# Shaping a minibinder against a phage terminase small subunit

The surface covered by the starting binder ran across several helices, a pair of short strands and the C-terminal tail of a P27 family phage terminase small subunit from Parabacteroides. All structures and outcomes here came from a prediction model, and real binding may differ.

Target: MAKKYIFKIPDWVQPGTKNFIKAVIKSITPRPEDEGLLMSLCANYDTMLQARDTIAREGVCIKCGDKTVRHPATAVLKQSSDLVVTICKSFRITRKEAPQDLERELSPIEQYFKEVGVLNH

Starting binder, 74 residues: NYDEDVELLERFEDEDVSVEVLRDPDGEIFVVLRDKEGRILFVSDPVENPDDAEEAARDLIDKYDFLIYFFRNN

Here is the predicted structure of the unmutated complex.
């Protein structure tokens, strides 16, 4: 083999997105056919961060004409976060690589809610 | 810090995060996870009944657990 494929992280991503994508690249061996999913991961992770910033500035609800509605950025946050998870699962970047270590990193409240579903099912 | 159109139903908090159960103006219930600075990290799908809020919180934490891990270590 003369050369390895190197995914070039786009210049337009935020630093937080760049750091995440670097970690993803270290975890997998990207191939040329992965470029589309990696680019989609960049876009959706960056959108997730932008949606958080919008909600922080504007709140969870906004006025739309005569009425108040849930801020559309909450739907953007949900959808972009879900796509990030889906793409990461397609690269096998999940808790399966280190499931026991992941649970040690959750706070007591996060751990409690994760366990509640087990008790109620 | 909610205005009169958003109702905080419950808040669970430790030193790292808070979990809030909210009712939007259409009466739908949704759950948010906030970091220690108060920024929303994730939101749940909406549910119609407050009785489903605990399951919504579990689904949120379970779905995003590796992203929560990444945020806390970076």
């Amino acid at each position: 083999m003369a050369k390895k494929y190197i995914f070039k992280i786009p210049d337009w991503v935020q630093p937080g997105t760049k750091n995440f994508i670097k970690a993803v690249i270290k975890s997998i061996t990207p191939r040329p056919e992965d470029e589309g999913l990696l680019m989609s991961l960049c876009a959706n992770y960056d959108t997730m961060l932008q949606a958080r910033d919008t909600i922080a500035r504007e709140g969870v609800c906004i006025k739309c004409g005569d009425k108040t509605v849930r801020h559309p950025a909450t739907a953007v946050l949900k959808q972009s976060s879900d796509l990030v998870v889906t793409i990461c699962k397609s690269f096998r970047i999940t808790r399966k690589e280190a499931p026991q270590d992941l649970e040690r990193e959750l706070s007591p409240i996060e751990q409690y809610f994760k366990e509640v579903g087990v008790l109620n099912h | 810090n909610y205005d009169e159109d958003v109702e905080l139903l419950e808040r669970f908090e430790d030193e790292d995060v808070s979990v809030e159960v909210l009712r939007d103006p259409d009466g739908e219930i949704f759950v948010v996870l906030r970091d220690k600075e108060g920024r929303i990290l994730f939101v749940s799908d909406p549910v119609e009944n407050p009785d489903d809020a605990e399951e919504a919180a579990r689904d949120l934490i379970d779905k995003y657990d590796f992203l929560i891990y990444f945020f806390r270590n970076n």

Each step altered the template, the best design so far. Substituted residues belong to the binder, and their contact partners to the target.

## Glu13→Arg + Phe42→Trp + Tyr64→Phe

Glu13 grazed Ile109 and Phe42 rested on Ser81, while Tyr64 lay against Ser81 and Val85 and hydrogen-bonded to Asp82. The variant ranked far lower. Arg13 had no stable partner, and both new rings touched only Ser81. Removing the tyrosine hydroxyl or enlarging residue 42 may have been costly.

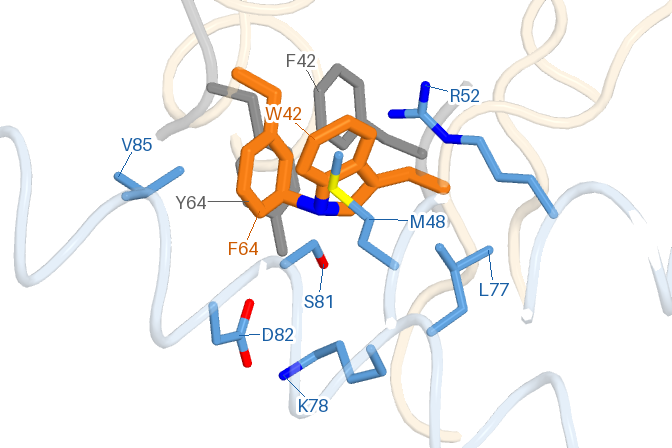
Phe42→Trp and Tyr64→Phe near Ser81 and Asp82, with old side chains gray, new ones orange and target residues blue. Only one of the repeated predictions is pictured each time, with dashes for its possible hydrogen bonds; only those that persist from model to model count as bonds in the text.

## Phe42→Ala + Glu54→Gly + Leu67→Ile

Phe42 met Ser81, Glu54 met Phe113 and Val116, and Leu67 met Phe20 and Val84. Binding was predicted to be greatly impaired. The binder shifted, Ala42 and Gly54 made only glancing contact, and Ile67 moved onto Val85. Glycine and isoleucine may also have destabilized the binder's helix.

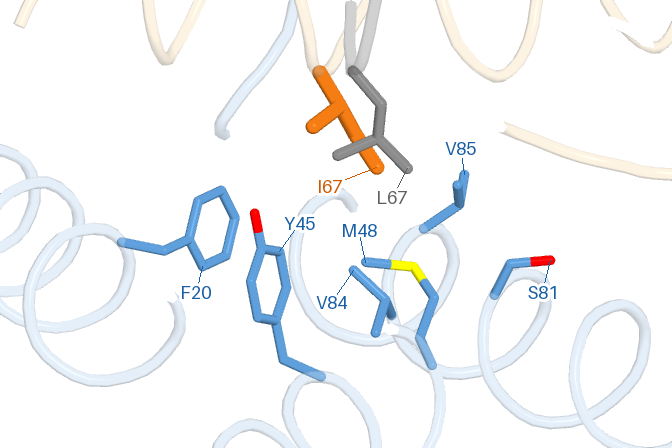
Leu67→Ile near the target's Phe20, Val84 and Val85.

## Asp14→Tyr + Leu41→Phe + Phe70→Met

Asp14 hydrogen-bonded to Ser107 and the Ile109 backbone, Leu41's backbone bonded to Arg52, and Phe70 touched Phe20. This design was inferior by the score. Phe41 and Met70 kept those partners in a shifted pose, whereas Tyr14 lost its hold on the tail. The contacts singled out no clear cause.

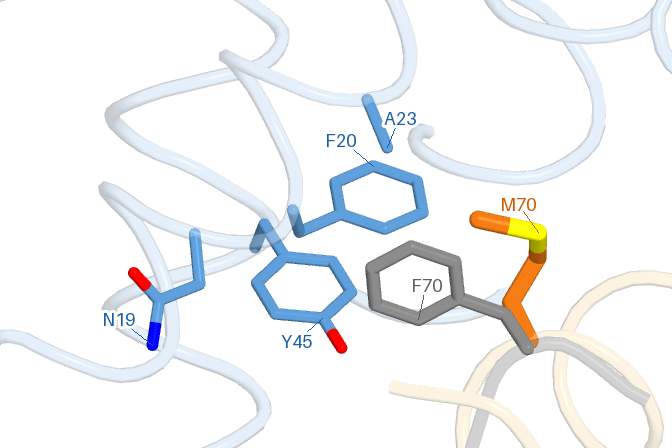
Phe70→Met beside the target's Phe20 and Ala23.

## Phe30→Tyr + Tyr69→Trp + Arg72→Leu

Phe30 lay against Val60 and Arg70, Tyr69 touched Leu102, and Arg72 formed a salt bridge with Glu110. The ranking hardly moved, so the template stayed. The binder repositioned, with Tyr30 still on Arg70 but Trp69 and Leu72 unengaged, suggesting that those tail contacts mattered little.

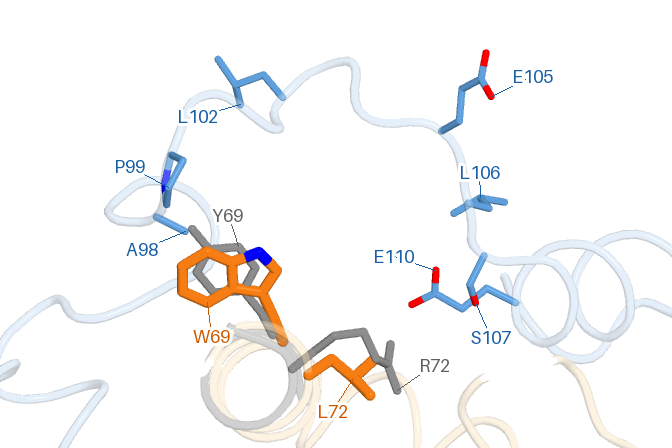
Tyr69→Trp and Arg72→Leu near the target's Leu102 and Glu110.

## Asp14→Glu + Ile40→Ala + Asp62→Glu

Asp14 held Ser107 and Ile109, Ile40 skimmed Arg52, Ile55, Val60 and Leu77, and Asp62 brushed Lys114. The modelled interaction was about as strong as before. In an altered pose, Ala40 made faint contact and neither glutamate found a lasting partner. Asp14's hydrogen bonds therefore seemed dispensable.

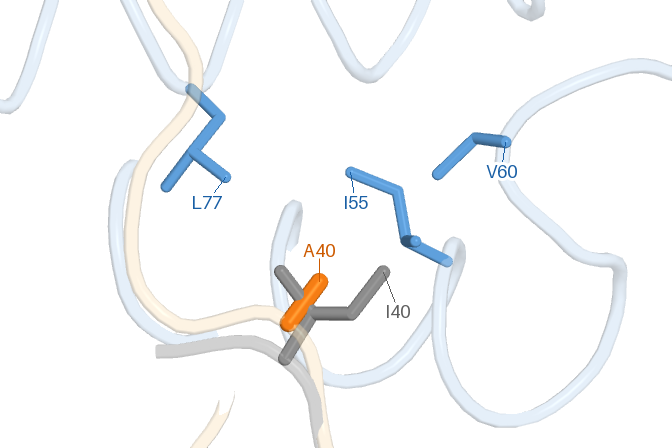
Ile40→Ala near the target's Ile55, Val60 and Leu77.

## Glu4→Pro + Val6→Ala + Val19→Ile

Glu4 had no stable partner, Val6 touched Val60 and Cys61, and Val19 touched Ile109 and Phe113. The design ranked higher and became the template. Pro4 and Ile19 were unengaged and Ala6 only grazed Cys61, but the binder's Asp3 now hydrogen-bonded to the Val60 backbone and its Asp5 reached Cys61. A stiffer, less bulky N-terminal loop may have settled more easily there.

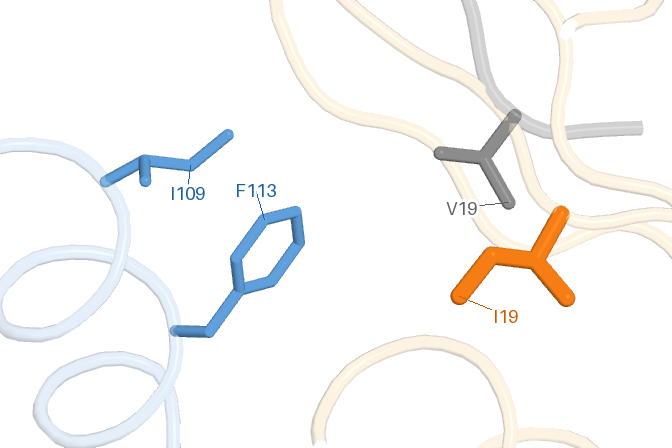
Val19→Ile near the target's Ile109 and Phe113.

## Ile40→Val + Phe42→Leu + Arg58→Met

Ile40 now lay against Ile55 and Val60, Phe42 touched Ser81, and Arg58 contacted Leu119 and the Val118 backbone. The modelled interaction grew stronger, and all three substitutions were carried forward. Val40 kept Ile55, Leu42 brushed Arg52, Leu77 and Ser81, and Met58 left the tail.

The binder shifted, bringing its Phe66, Leu67 and Phe71 onto Lys89, Val85 and Phe20, respectively, while its Tyr64 lost its contacts, including the Asp82 hydrogen bond. A medium-sized hydrophobe at 42 may have allowed this reseating, although no variant isolated its effect.

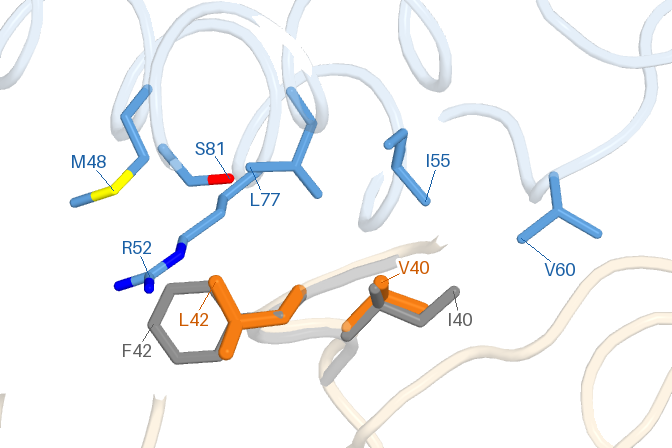
Ile40→Val and Phe42→Leu near the target's Ile55, Leu77 and Ser81.

## Asp5→Gly + Val43→Ile + Tyr69→Gly

Asp5 touched Cys61 and Thr68, Val43 nestled among Thr74, Leu77 and Lys78, and Tyr69 leaned on Arg92. The variant ranked level with the template, which was retained. Ile43 preserved valine's contacts, while the glycines made little or none. The side chains at 5 and 69 appeared nonessential.

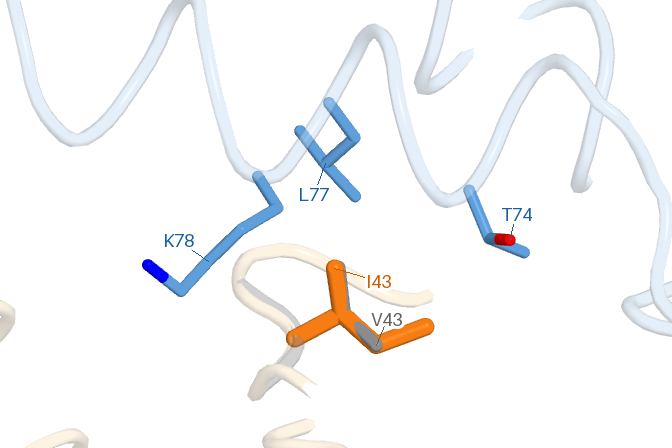
Val43→Ile among the target's Thr74, Leu77 and Lys78, with the old binder superimposed.

## Asp5→Ile + Leu67→Tyr + Asn73→Asp

Asp5 contacted Cys61 and Thr68, Leu67 contacted Val85, and Asn73 had no regular partner. By the model, this variant was much less likely to bind. Ile5 and Asp73 were unengaged, while Tyr67 added Met48, Val84 and a hydrogen bond to the Ser81 backbone. However, the binder shifted and its Glu28 lost the salt bridge with Arg70. Fitting the larger ring may have disturbed distant contacts.

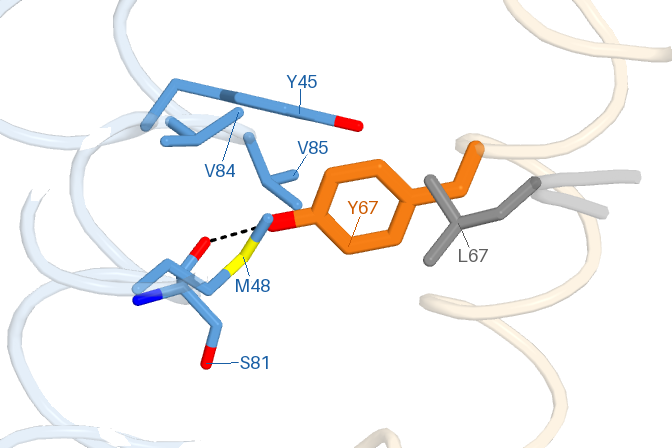
Leu67→Tyr near the target's Met48, Ser81 and Val85.

## Asp5→Gly + Pro25→Thr + Leu42→Thr

Asp5 and Pro25 both touched Cys61 and Thr68, Pro25 also reached Val69, and Leu42 lightly met Arg52, Leu77 and Ser81. The modelled interaction became much weaker. Gly5 grazed Thr68, Thr25 hydrogen-bonded to its backbone, and Thr42 bonded to Ser81. The displaced binder lost its Asp24 salt bridge to Arg70 and its Leu41 backbone bond to Arg52. Gly5 had been tolerated earlier, so the threonines were likelier causes.

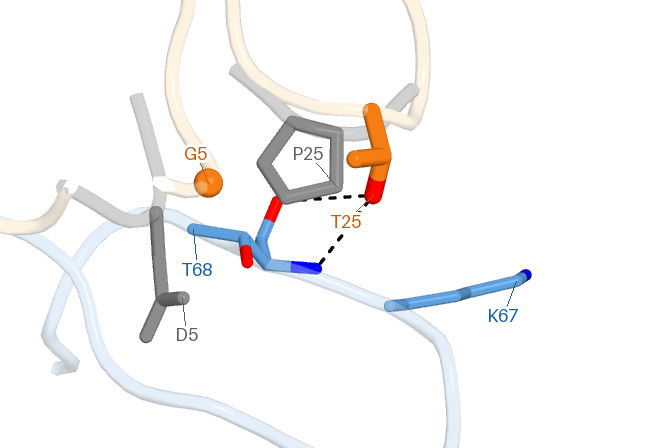
Pro25→Thr and Asp5→Gly near the target's Lys67 and Thr68, with the old binder superimposed.

## Asp3→Ser + Val40→Ile + Phe66→Asn

Asp3 bonded to the Val60 backbone, Val40 touched Ile55, and Phe66 spanned Val85, Cys88, Lys89 and Arg92. Predicted binding was essentially unchanged, as was the template. Ser3 let go, Ile40 regained Val60, and Asn66 kept Val85 and Lys89 while hydrogen-bonding to Arg92. This partly charged patch apparently accepted a polar residue.

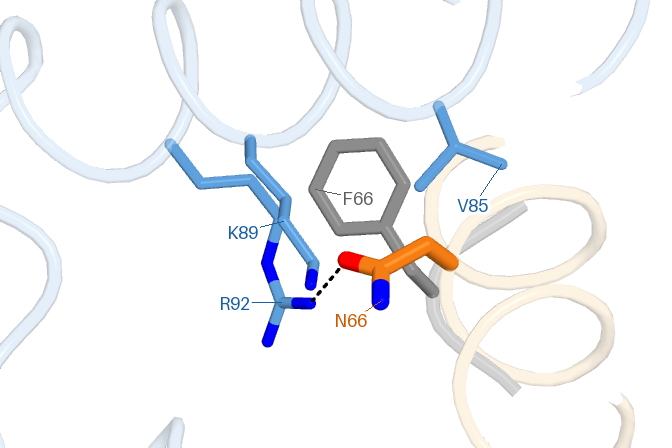
Phe66→Asn near the target's Val85, Lys89 and Arg92, with the old binder superimposed.

## Asp5→Phe + Asp45→Arg + Asn74→Ser

Asp5 lay on Cys61 and Thr68, Asp45 formed a salt bridge with Lys78, and Asn74 hydrogen-bonded to Ser27. The result was far inferior by the score. Phe5 disengaged, Ser74 touched Ala23, and Arg45 scarcely reached Lys78. Turning attraction into repulsion beside that lysine was a plausible cause, though Phe5 may have contributed.

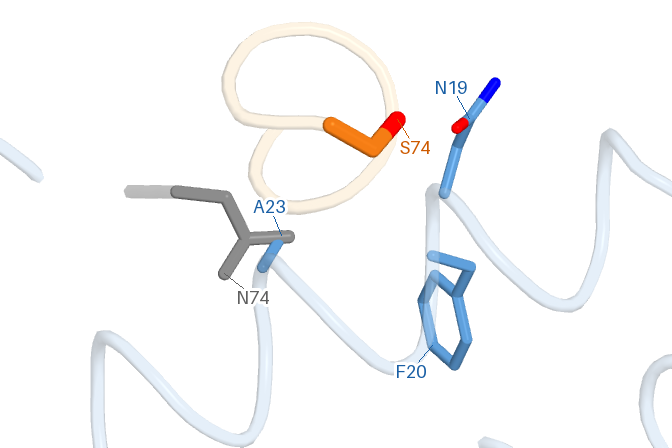
Asn74→Ser near the target's Phe20 and Ala23, with the old binder superimposed.

## Val43→Ala + Asn73→Asp + Asn74→Asp

Val43 contacted Thr74, Leu77 and Lys78, Asn73 was free, and Asn74 bonded to Ser27. The design ranked about equally and was not adopted. Ala43 kept only Thr74, and neither aspartate engaged the target. New contacts from the binder's Met58 to Glu110 and Phe113 may have compensated.

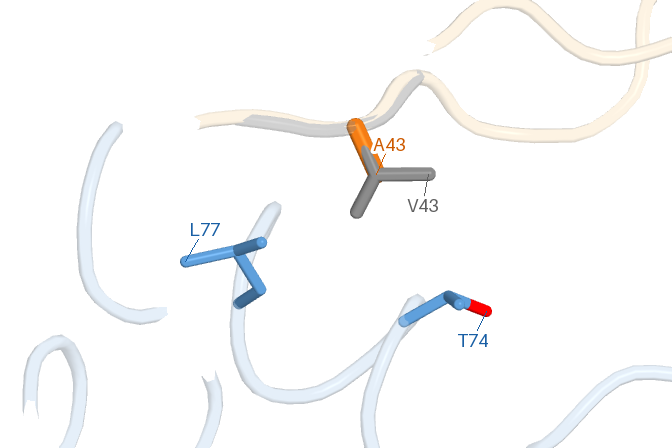
Val43→Ala near the target's Thr74 and Leu77, with the old binder superimposed.

## Pro4→Arg + Tyr69→Gly + Phe71→Leu

Pro4 had no stable partner, Tyr69 touched Arg92, and Phe71 covered Phe20 and Ala23. The model found binding about as likely as before. Arg4 reached Gly59 and Gly69 made no lasting contact. Leu71 held Phe20, joined by the binder's Phe70, so a smaller hydrophobe seemed sufficient.

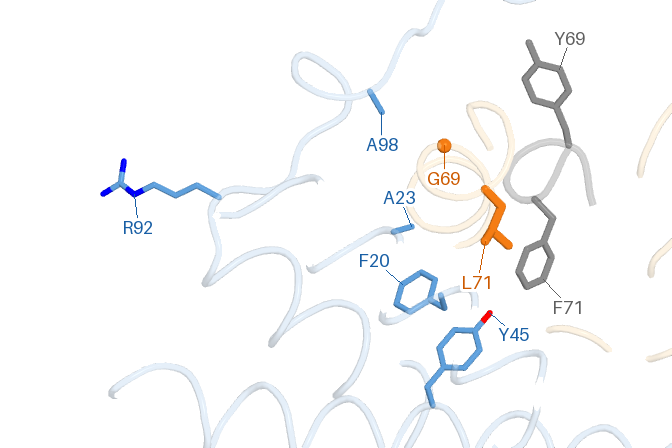
Phe71→Leu and Tyr69→Gly near the target's Phe20, Ala23 and Arg92.

## Asp24→His + Pro25→Ser + Glu28→Arg

Asp24 and Glu28 formed salt bridges with Arg70, while Pro25 rested on Cys61, Thr68 and Val69. These substitutions were predicted to impair binding. His24 still touched Arg70, Ser25 hydrogen-bonded to the Thr68 backbone, and Arg28 disengaged. The new bonding probably could not replace charge pairing and proline's fit.

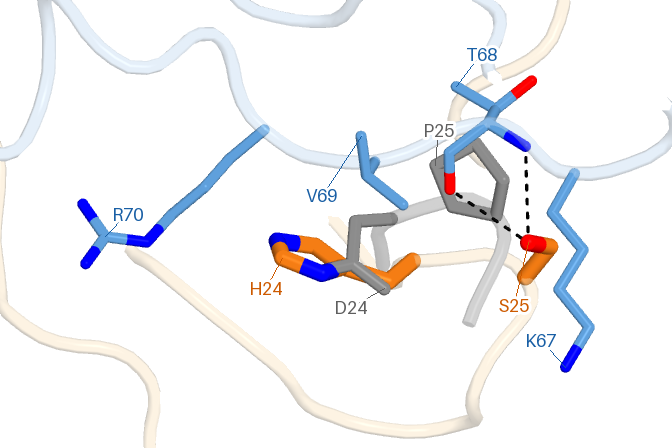
Pro25→Ser and Asp24→His near the target's Thr68 and Arg70, with the old binder superimposed.

## Val43→Leu + Asp45→Leu + Pro46→Ile

Val43 met Thr74, Leu77 and Lys78, Asp45 paired with Lys78, and Pro46 touched Arg70. This variant ranked lower. Leu43 retained only Thr74, Leu45 lay against Arg70 and Lys78, and Ile46 lost contact. Ala43 had shed the same contacts without an overall penalty, pointing to the missing charge or proline.

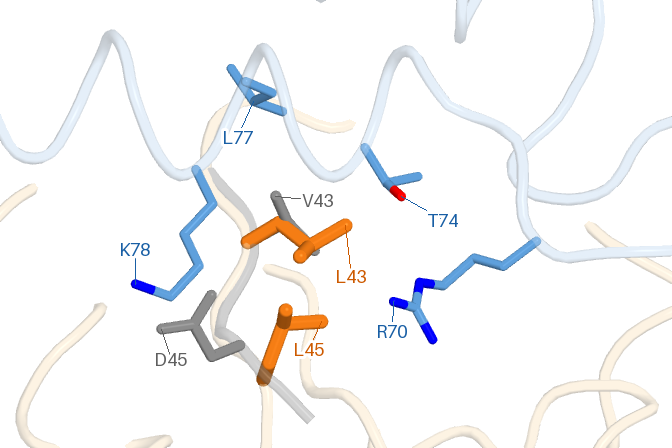
Val43→Leu and Asp45→Leu near the target's Thr74 and Lys78, with the old binder superimposed.

## Leu42→Ser + Asp45→Tyr + Asn74→Leu

Leu42 skimmed Arg52, Leu77 and Ser81, Asp45 paired with Lys78, and Asn74 bonded to Ser27. The modelled interaction weakened. In a shifted pose, Ser42 hydrogen-bonded to Ser81, Tyr45 lay against Lys78, and Leu74 covered Ala23, Val24 and Ser27. A polar residue at 42 and the loss of Asp45 were again the suspects.

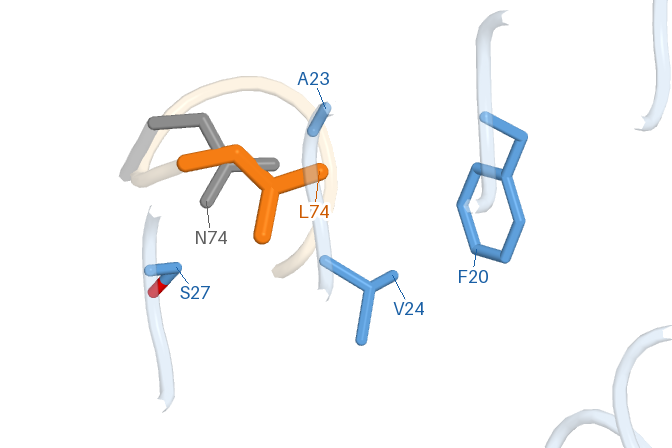
Asn74→Leu near the target's Ala23, Val24 and Ser27, with the old binder superimposed.

## Phe30→Gly + Phe66→His + Tyr69→Leu

Phe30 bridged Val60 and Arg70, Phe66 spanned Val85, Cys88, Lys89 and Arg92, and Tyr69 touched Arg92. Binding became less likely, by the model. Gly30 only grazed Arg70, His66 kept Val85 and Lys89, and Leu69 touched Arg92 and Pro99. Positions 66 and 69 had tolerated other changes, so glycine was the likeliest cause, removing a ring and perhaps loosening the binder's sheet.

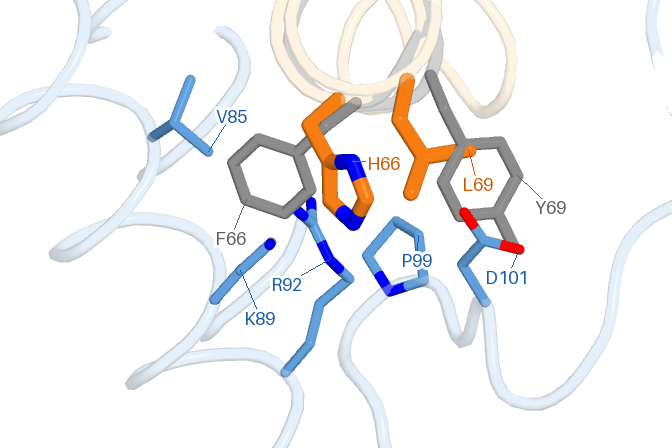
Phe66→His and Tyr69→Leu near the target's Val85, Lys89 and Arg92, with the old binder superimposed.

## What the target wants from a binder

The best design carried Glu4→Pro + Val6→Ala + Val19→Ile and Ile40→Val + Phe42→Leu + Arg58→Met. It ranked far higher than the start, with a confidently predicted interface.

Final binder: NYDPDAELLERFEDEDVSIEVLRDPDGEIFVVLRDKEGRVLLVSDPVENPDDAEEAAMDLIDKYDFLIYFFRNN

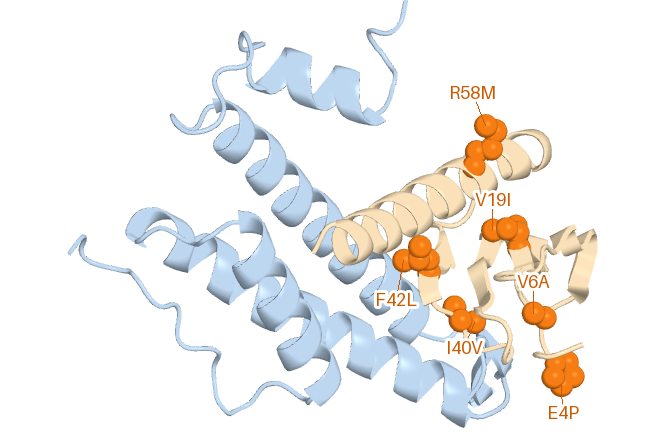
The final complex, with the target pale blue, the binder pale orange and side chains differing from the start as orange spheres.

Because substitutions came in groups, these preferences are inferences. The predictions favored acidic residues facing the target's positive charges: Asp24 and Glu28 at Arg70, and Asp45 at Lys78. They also favored proline at binder position 25, an aromatic ring at 30 and leucine at 42, beside Leu41's backbone bond to Arg52. Along the binder's helix, they favored leucine at 67 against Val85 and hydrophobic residues at 70 and 71 against Val24 and Phe20.

Binder positions 40, 66 and 69 tolerated some variety, and the target's tail appeared unnecessary. The predictions argued against bulky hydrophobes at 5, glycine at 30, tyrosine at 67 and removing the acidic partners. Small polar residues at 25 or 42 also fared poorly in the model, even when they added hydrogen bonds.